Researcher: The target is a bacteriocin immunity protein from Loigolactobacillus rennini, with this sequence: MNKKSNKLFEDISKTYADQQVQNNPEIAKLLLDCGESLQNGDRQQLVCTQLSNGIASYLLGHQFKAPKSVLKLYSQIEKSASTYRGAMSSSIWLNEL

The starting binder is a minibinder: EEEEEVEILFIAAKSILQIYYANSKSEEIKRVLRRMLRALSSEEWRQHGVEGARELFRDFFEEIADAIIAEEN

Where do they meet?

Modeller: The site is mostly helical. The target offers hydrophobic L60, F64, L71 and Y74, with charged K68, K72 and E78 nearby. The binder lays its first and fourth helices against this surface. Every structure and outcome here is a computed prediction, judged at the interface, and none is measured.

Researcher: What does E to Q at position 1 of the binder do?

Modeller: The edit is computed to be neutral. E1 forms a salt bridge with the target's K68, which uncharged Q1 only grazes, so that pairing seems dispensable. The starting design remains the reference, the best so far.

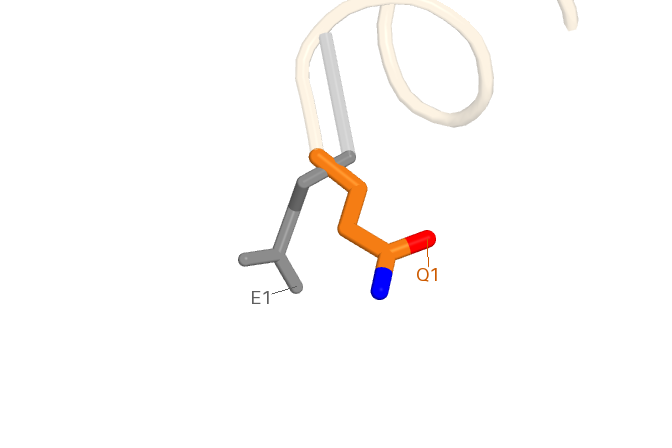
E to Q at position 1, with the old side chain gray and the new one orange; target residues, blue in close-ups, are too distant to appear here. Throughout, dashed lines are the polar contacts of just the one model drawn; the description keeps to bonds found in a majority of the models.

Researcher: And I to L at position 8, in the first helix?

Modeller: That is computed to be strongly favorable and becomes the reference. I8 rests on the target's L71 and S75, whereas L8 lies against K68, L71 and K72. The pose shifts, and the binder's E4 gains salt bridges to both lysines, while E1 loses its bridge and E5 leaves L71. Leucine branches farther from the backbone, which may let the helix settle better.

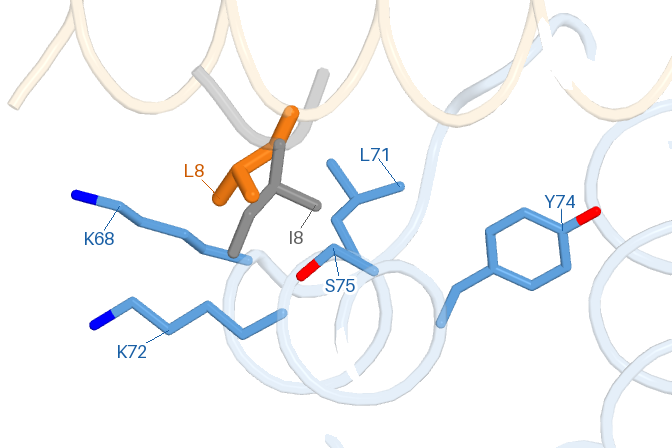
I to L at position 8, with the target's K68, L71, K72 and S75.

Researcher: What about Y to E at position 21?

Modeller: It is computed to be very unfavorable. Neither side chain holds a steady target contact in this comparison. The binder's E4 loses its bridge to the target's K72, but the contacts don't explain that distant effect.

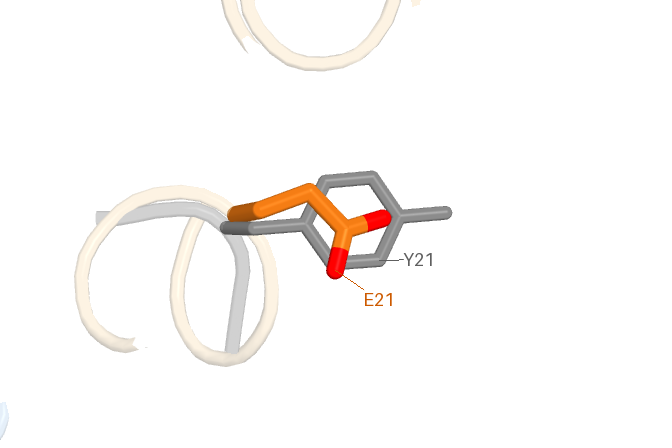
Y to E at position 21, with no target residue near enough to draw.

Researcher: Suppose we combine E to M at position 5, I to P at 11, F to K at 57 and R to S at 58.

Modeller: The set is computed to be strongly unfavorable, with no reliable placement of the binder. In the reference, I11, F57 and R58 meet the target's S75, F64 and Q63, respectively. Proline could disrupt the first helix, and lysine is a poor substitute for an aromatic partner, but no single edit can be blamed.

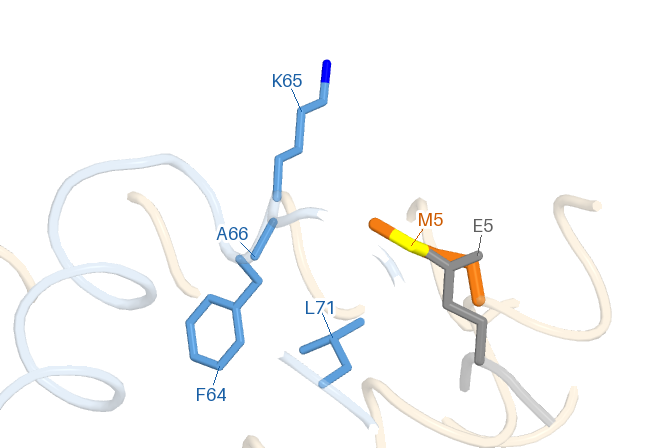
E to M at position 5, with the target's F64, K65, A66 and L71.

Researcher: How does L to M at position 8 fare?

Modeller: The change is computed to be unfavorable by a wide margin. M8 touches the same target residues as L8, yet the pose moves and the binder's E4 loses its packing on K68 and its bridge to K72. Leucine's particular shape seems to matter beyond its hydrophobicity.

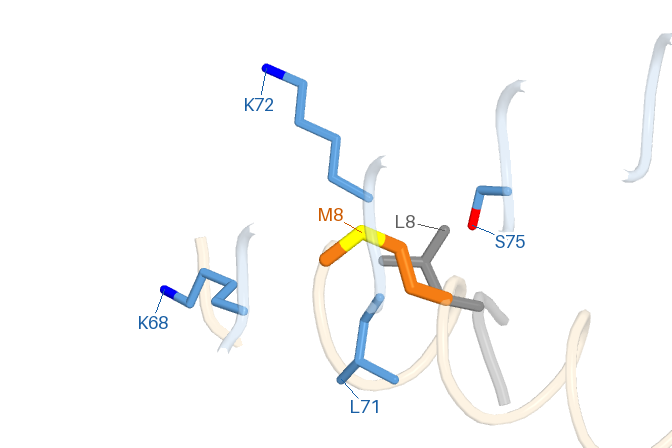
L to M at position 8, beside the target's K68, L71 and K72.

Researcher: Take E to V at position 4, Y to F at 20, L to I at 37 and F to Y at 61.

Modeller: Together they are computed to be very unfavorable, and the binding arrangement becomes uncertain. Valine cannot make E4's salt bridges, and tyrosine adds a hydroxyl where F61 meets the target's L60 and F64. Either might hurt, but their effects aren't separated.

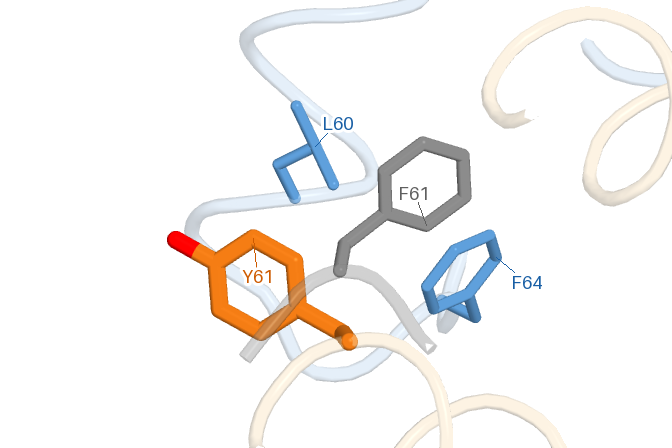
F to Y at position 61, with the target's L60 and F64.

Researcher: What about F to W at position 61 alone?

Modeller: This is computed to be unfavorable. From the fourth helix, F61 contacts both L60 and F64 of the target, while W61 keeps only L60. The larger ring probably fits that space less well.

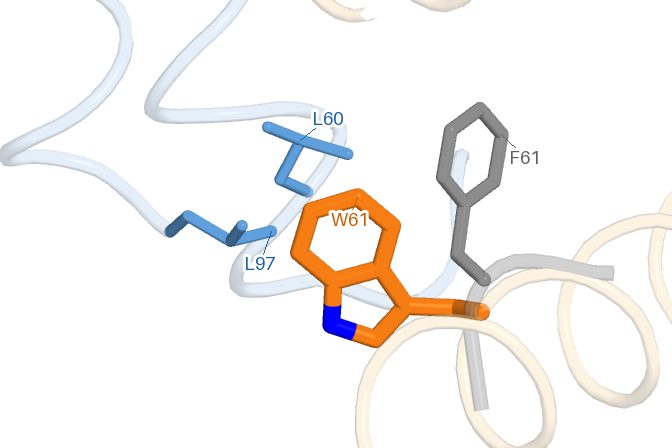
F to W at position 61, with the target's L60 and L97.

Researcher: And F to H at position 61?

Modeller: Histidine is computed to be strongly unfavorable. It hydrogen-bonds to the backbone of the target's L60 but gives up the packing on L60 and F64. The pose shifts, and the binder's R54 also stops packing against F64. A polar bond apparently cannot replace phenylalanine's hydrophobic fit.

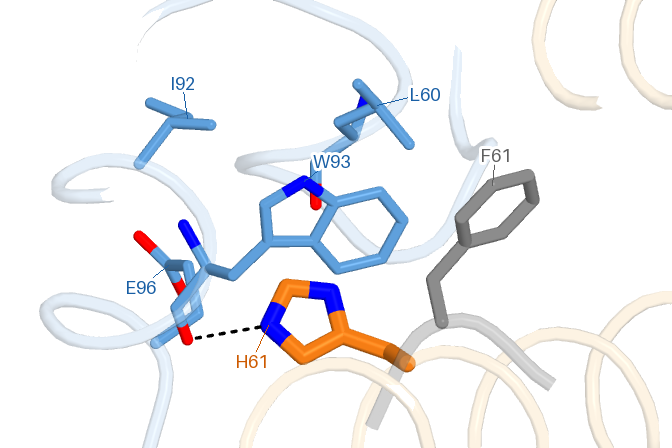
F to H at position 61, with the target's L60, I92, W93 and E96.

Researcher: Consider E to K at position 4, A to G at both 12 and 13, and F to Y at 61.

Modeller: That variant is computed to be highly unfavorable, with no dependable pose. K4 would put a positive charge beside the target's lysines. Glycines loosen helices and remove the methyl groups that A12 and A13 set against the target's Y74 and F64. These are plausible causes, none isolated.

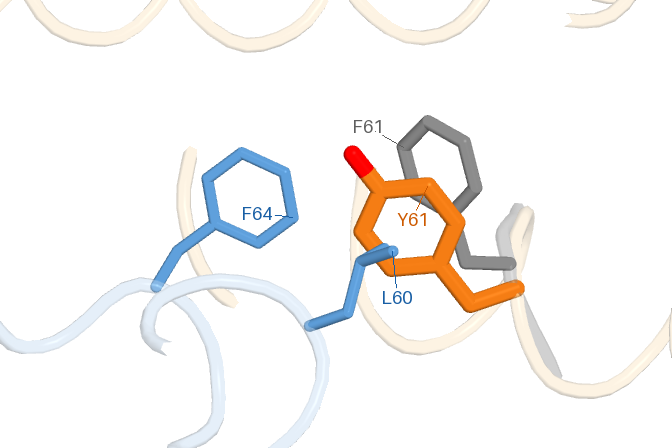
F to Y at position 61, overlaid on the reference pose beside the target's L60 and F64.

Researcher: What does E to D at position 2 do?

Modeller: It is computed to be favorable, so D2 is carried into the reference. Neither residue in this terminal loop steadily touches the target here, leaving the gain unexplained by contacts.

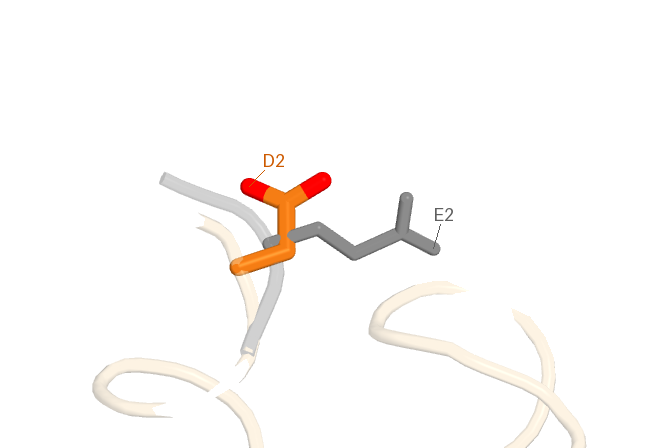
E to D at position 2, with no target residue within drawing range.

Researcher: And Q to K at position 18?

Modeller: The effect is computed to be negligible, and the reference stays. Neither side chain at this first-helix position has a lasting target contact.

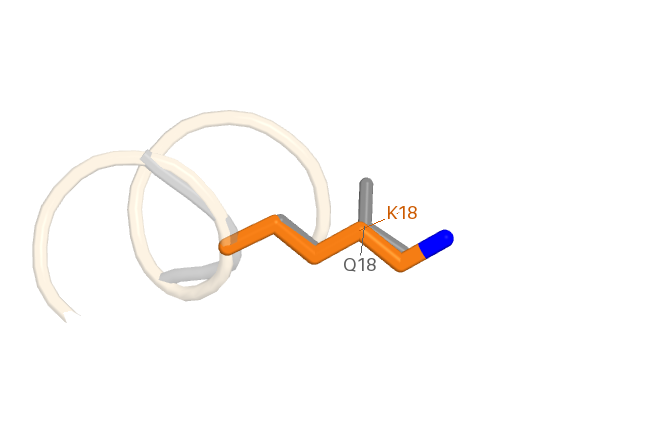
Q to K at position 18, with no target residue close enough to show.

Researcher: How about L to F at position 9, S to H at 15, L to V at 37 and R to K at 54?

Modeller: The combination is computed to be very unfavorable and yields no trustworthy pose. In the reference, L9 contacts the target's F64 and L71, S15 hydrogen-bonds to Y74 and E78, and R54 bonds to F64's backbone. Bulkier residues at 9 and 15 may crowd the interface, though responsibility is unclear.

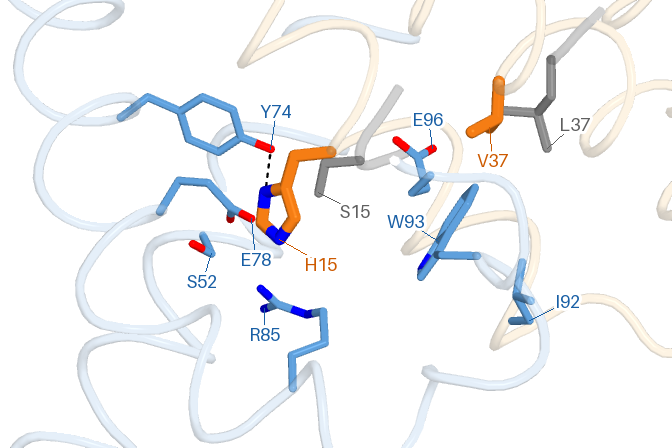
S to H at position 15 and L to V at 37, with target residues including Y74, E78 and W93.

Researcher: What about R to T at position 58?

Modeller: It is computed to be about neutral, so it isn't kept. Threonine preserves the packing against the target's Q63 and adds a hydrogen bond to its backbone, without evident benefit.

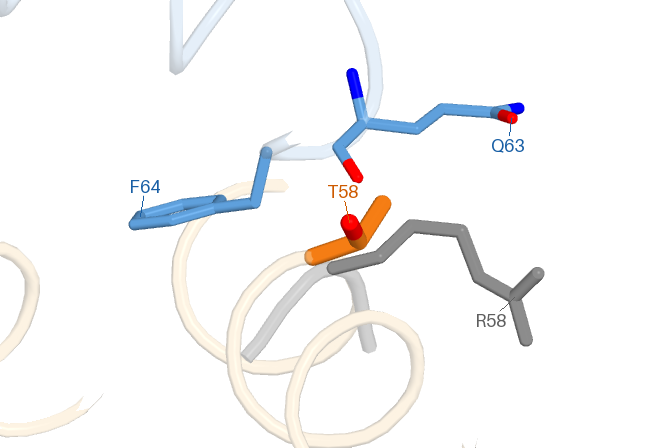
R to T at position 58, beside the target's Q63 and F64.

Researcher: And L to V at position 9?

Modeller: Valine is computed to be unfavorable. L9 spans the target's F64 and L71, but V9 reaches only F64, suggesting that it is too short.

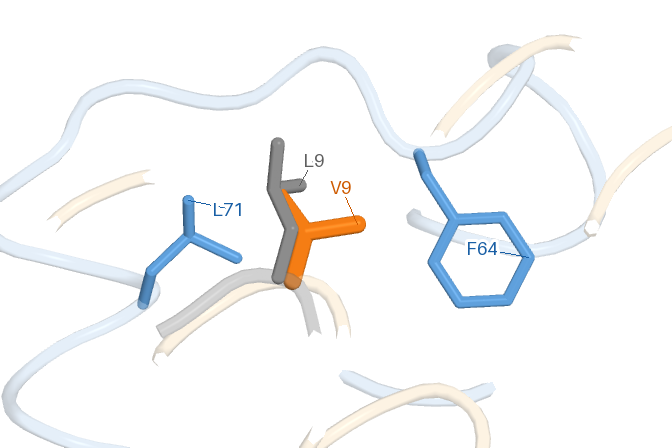
L to V at position 9, with the target's F64 and L71.

Researcher: Take L to I at position 8, I to V at 11, R to V at 38 and F to L at 57.

Modeller: These are jointly computed to be strongly unfavorable, leaving the pose unresolved. Restoring I8 undoes an earlier gain, and the edits at 11 and 57 shrink side chains facing the target's S75 and F64. Their individual shares are unknown.

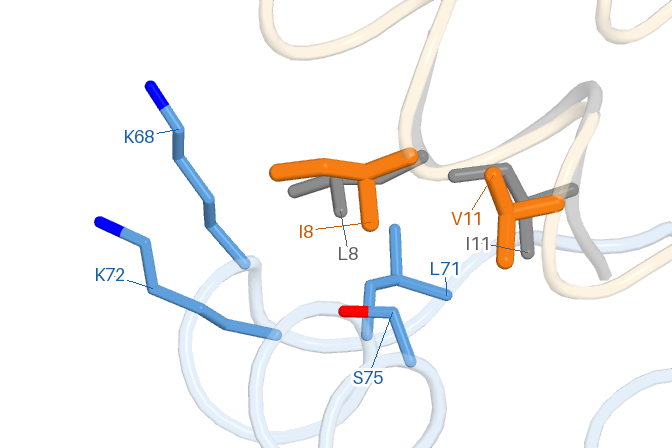
L to I at position 8 and I to V at 11, with the target's K68, L71, K72 and S75.

Researcher: What happens with E to D at position 5?

Modeller: It is computed to be very unfavorable. Both residues lie against the target's K68, and D5 even adds a salt bridge, so the contacts don't account for it. Aspartate's weaker helix preference is one possibility.

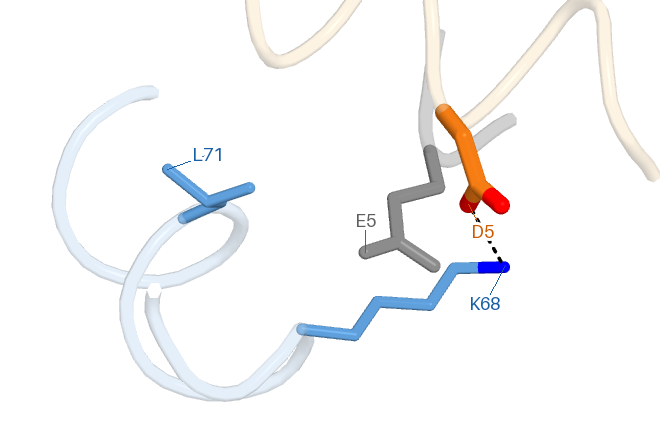
E to D at position 5, with the target's K68 and L71.

Researcher: Consider Y to I at position 20, N to Q at 23, G to S at 49 and R to T at 58.

Modeller: The group is computed to be favorable, and all four edits enter the reference. Q23 hydrogen-bonds to the backbone of the target's S90, where the shorter N23 has no steady contact. Position 20 trades a glancing contact with L60 for one with L94, T58 only skims Q63 and F64, and position 49 stays clear of the target. The new bond may help, but no variant isolates it.

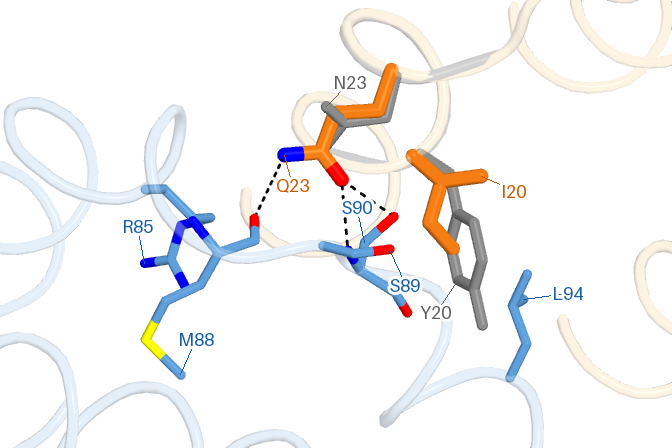
N to Q at position 23 and Y to I at 20, with target residues including R85, S90 and L94.

Researcher: And L to A at position 9?

Modeller: Alanine is computed to be strongly unfavorable. It scarcely reaches the target's F64 and L71, which leucine covers. The pose shifts, and despite new contacts from the binder's I16 and I20, S15 loses Y74 and R54 loses its packing on F64. As with valine, lost reach is the likely cause.

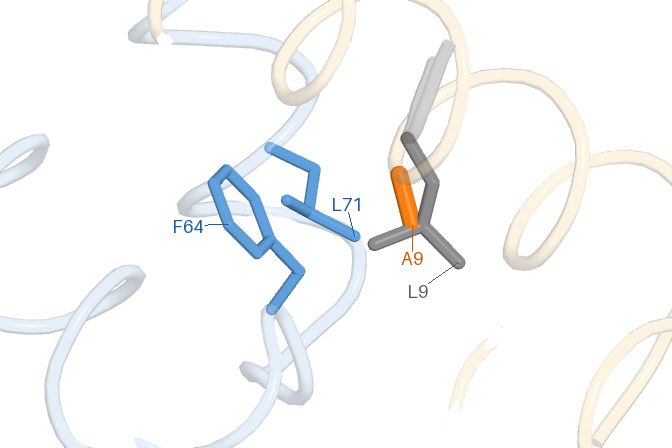
L to A at position 9, with the target's F64 and L71.

Researcher: Which design is best overall?

Modeller: The one carrying D2, L8, I20, Q23, S49 and T58. It is computed to be far more favorable than the start, with a confidently predicted interface: EDEEEVELLFIAAKSILQIIYAQSKSEEIKRVLRRMLRALSSEEWRQHSVEGARELFTDFFEEIADAIIAEEN

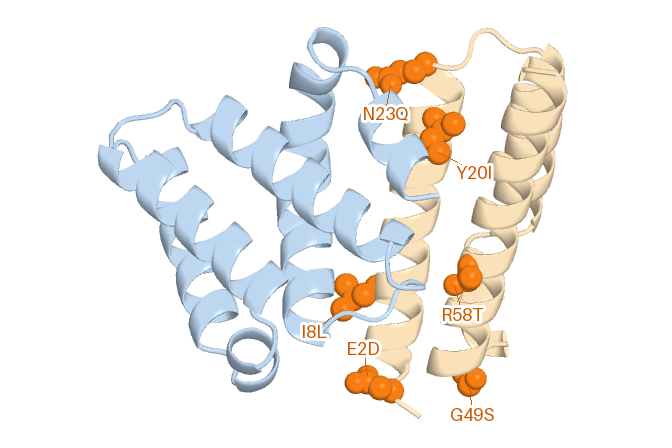
The final complex, with the target pale blue, the binder pale orange and side chains that differ from the start as orange spheres.

Researcher: So what does this target want from a binder?

Modeller: The predictions favor closely fitted hydrophobic side chains: leucine at 8 against the target's K68, L71 and K72, leucine at 9 spanning F64 and L71, and phenylalanine at 61 on L60 and F64. The binder's A12, A13, I16, I19 and F57 extend that surface, though none is tested alone.

Around it, the favored design pairs acidic D2 with the target's K68, and E4 with K68 and K72. Its S15 hydrogen-bonds to Y74 and E78, while Q23 and R54 bond to the target's backbone.

The predictions argue against isoleucine or methionine at 8, shorter residues at 9, tryptophan or histidine at 61, aspartate at 5 and glutamate at 21. An added hydrogen bond or salt bridge is no guarantee of a predicted gain, especially when it costs hydrophobic packing.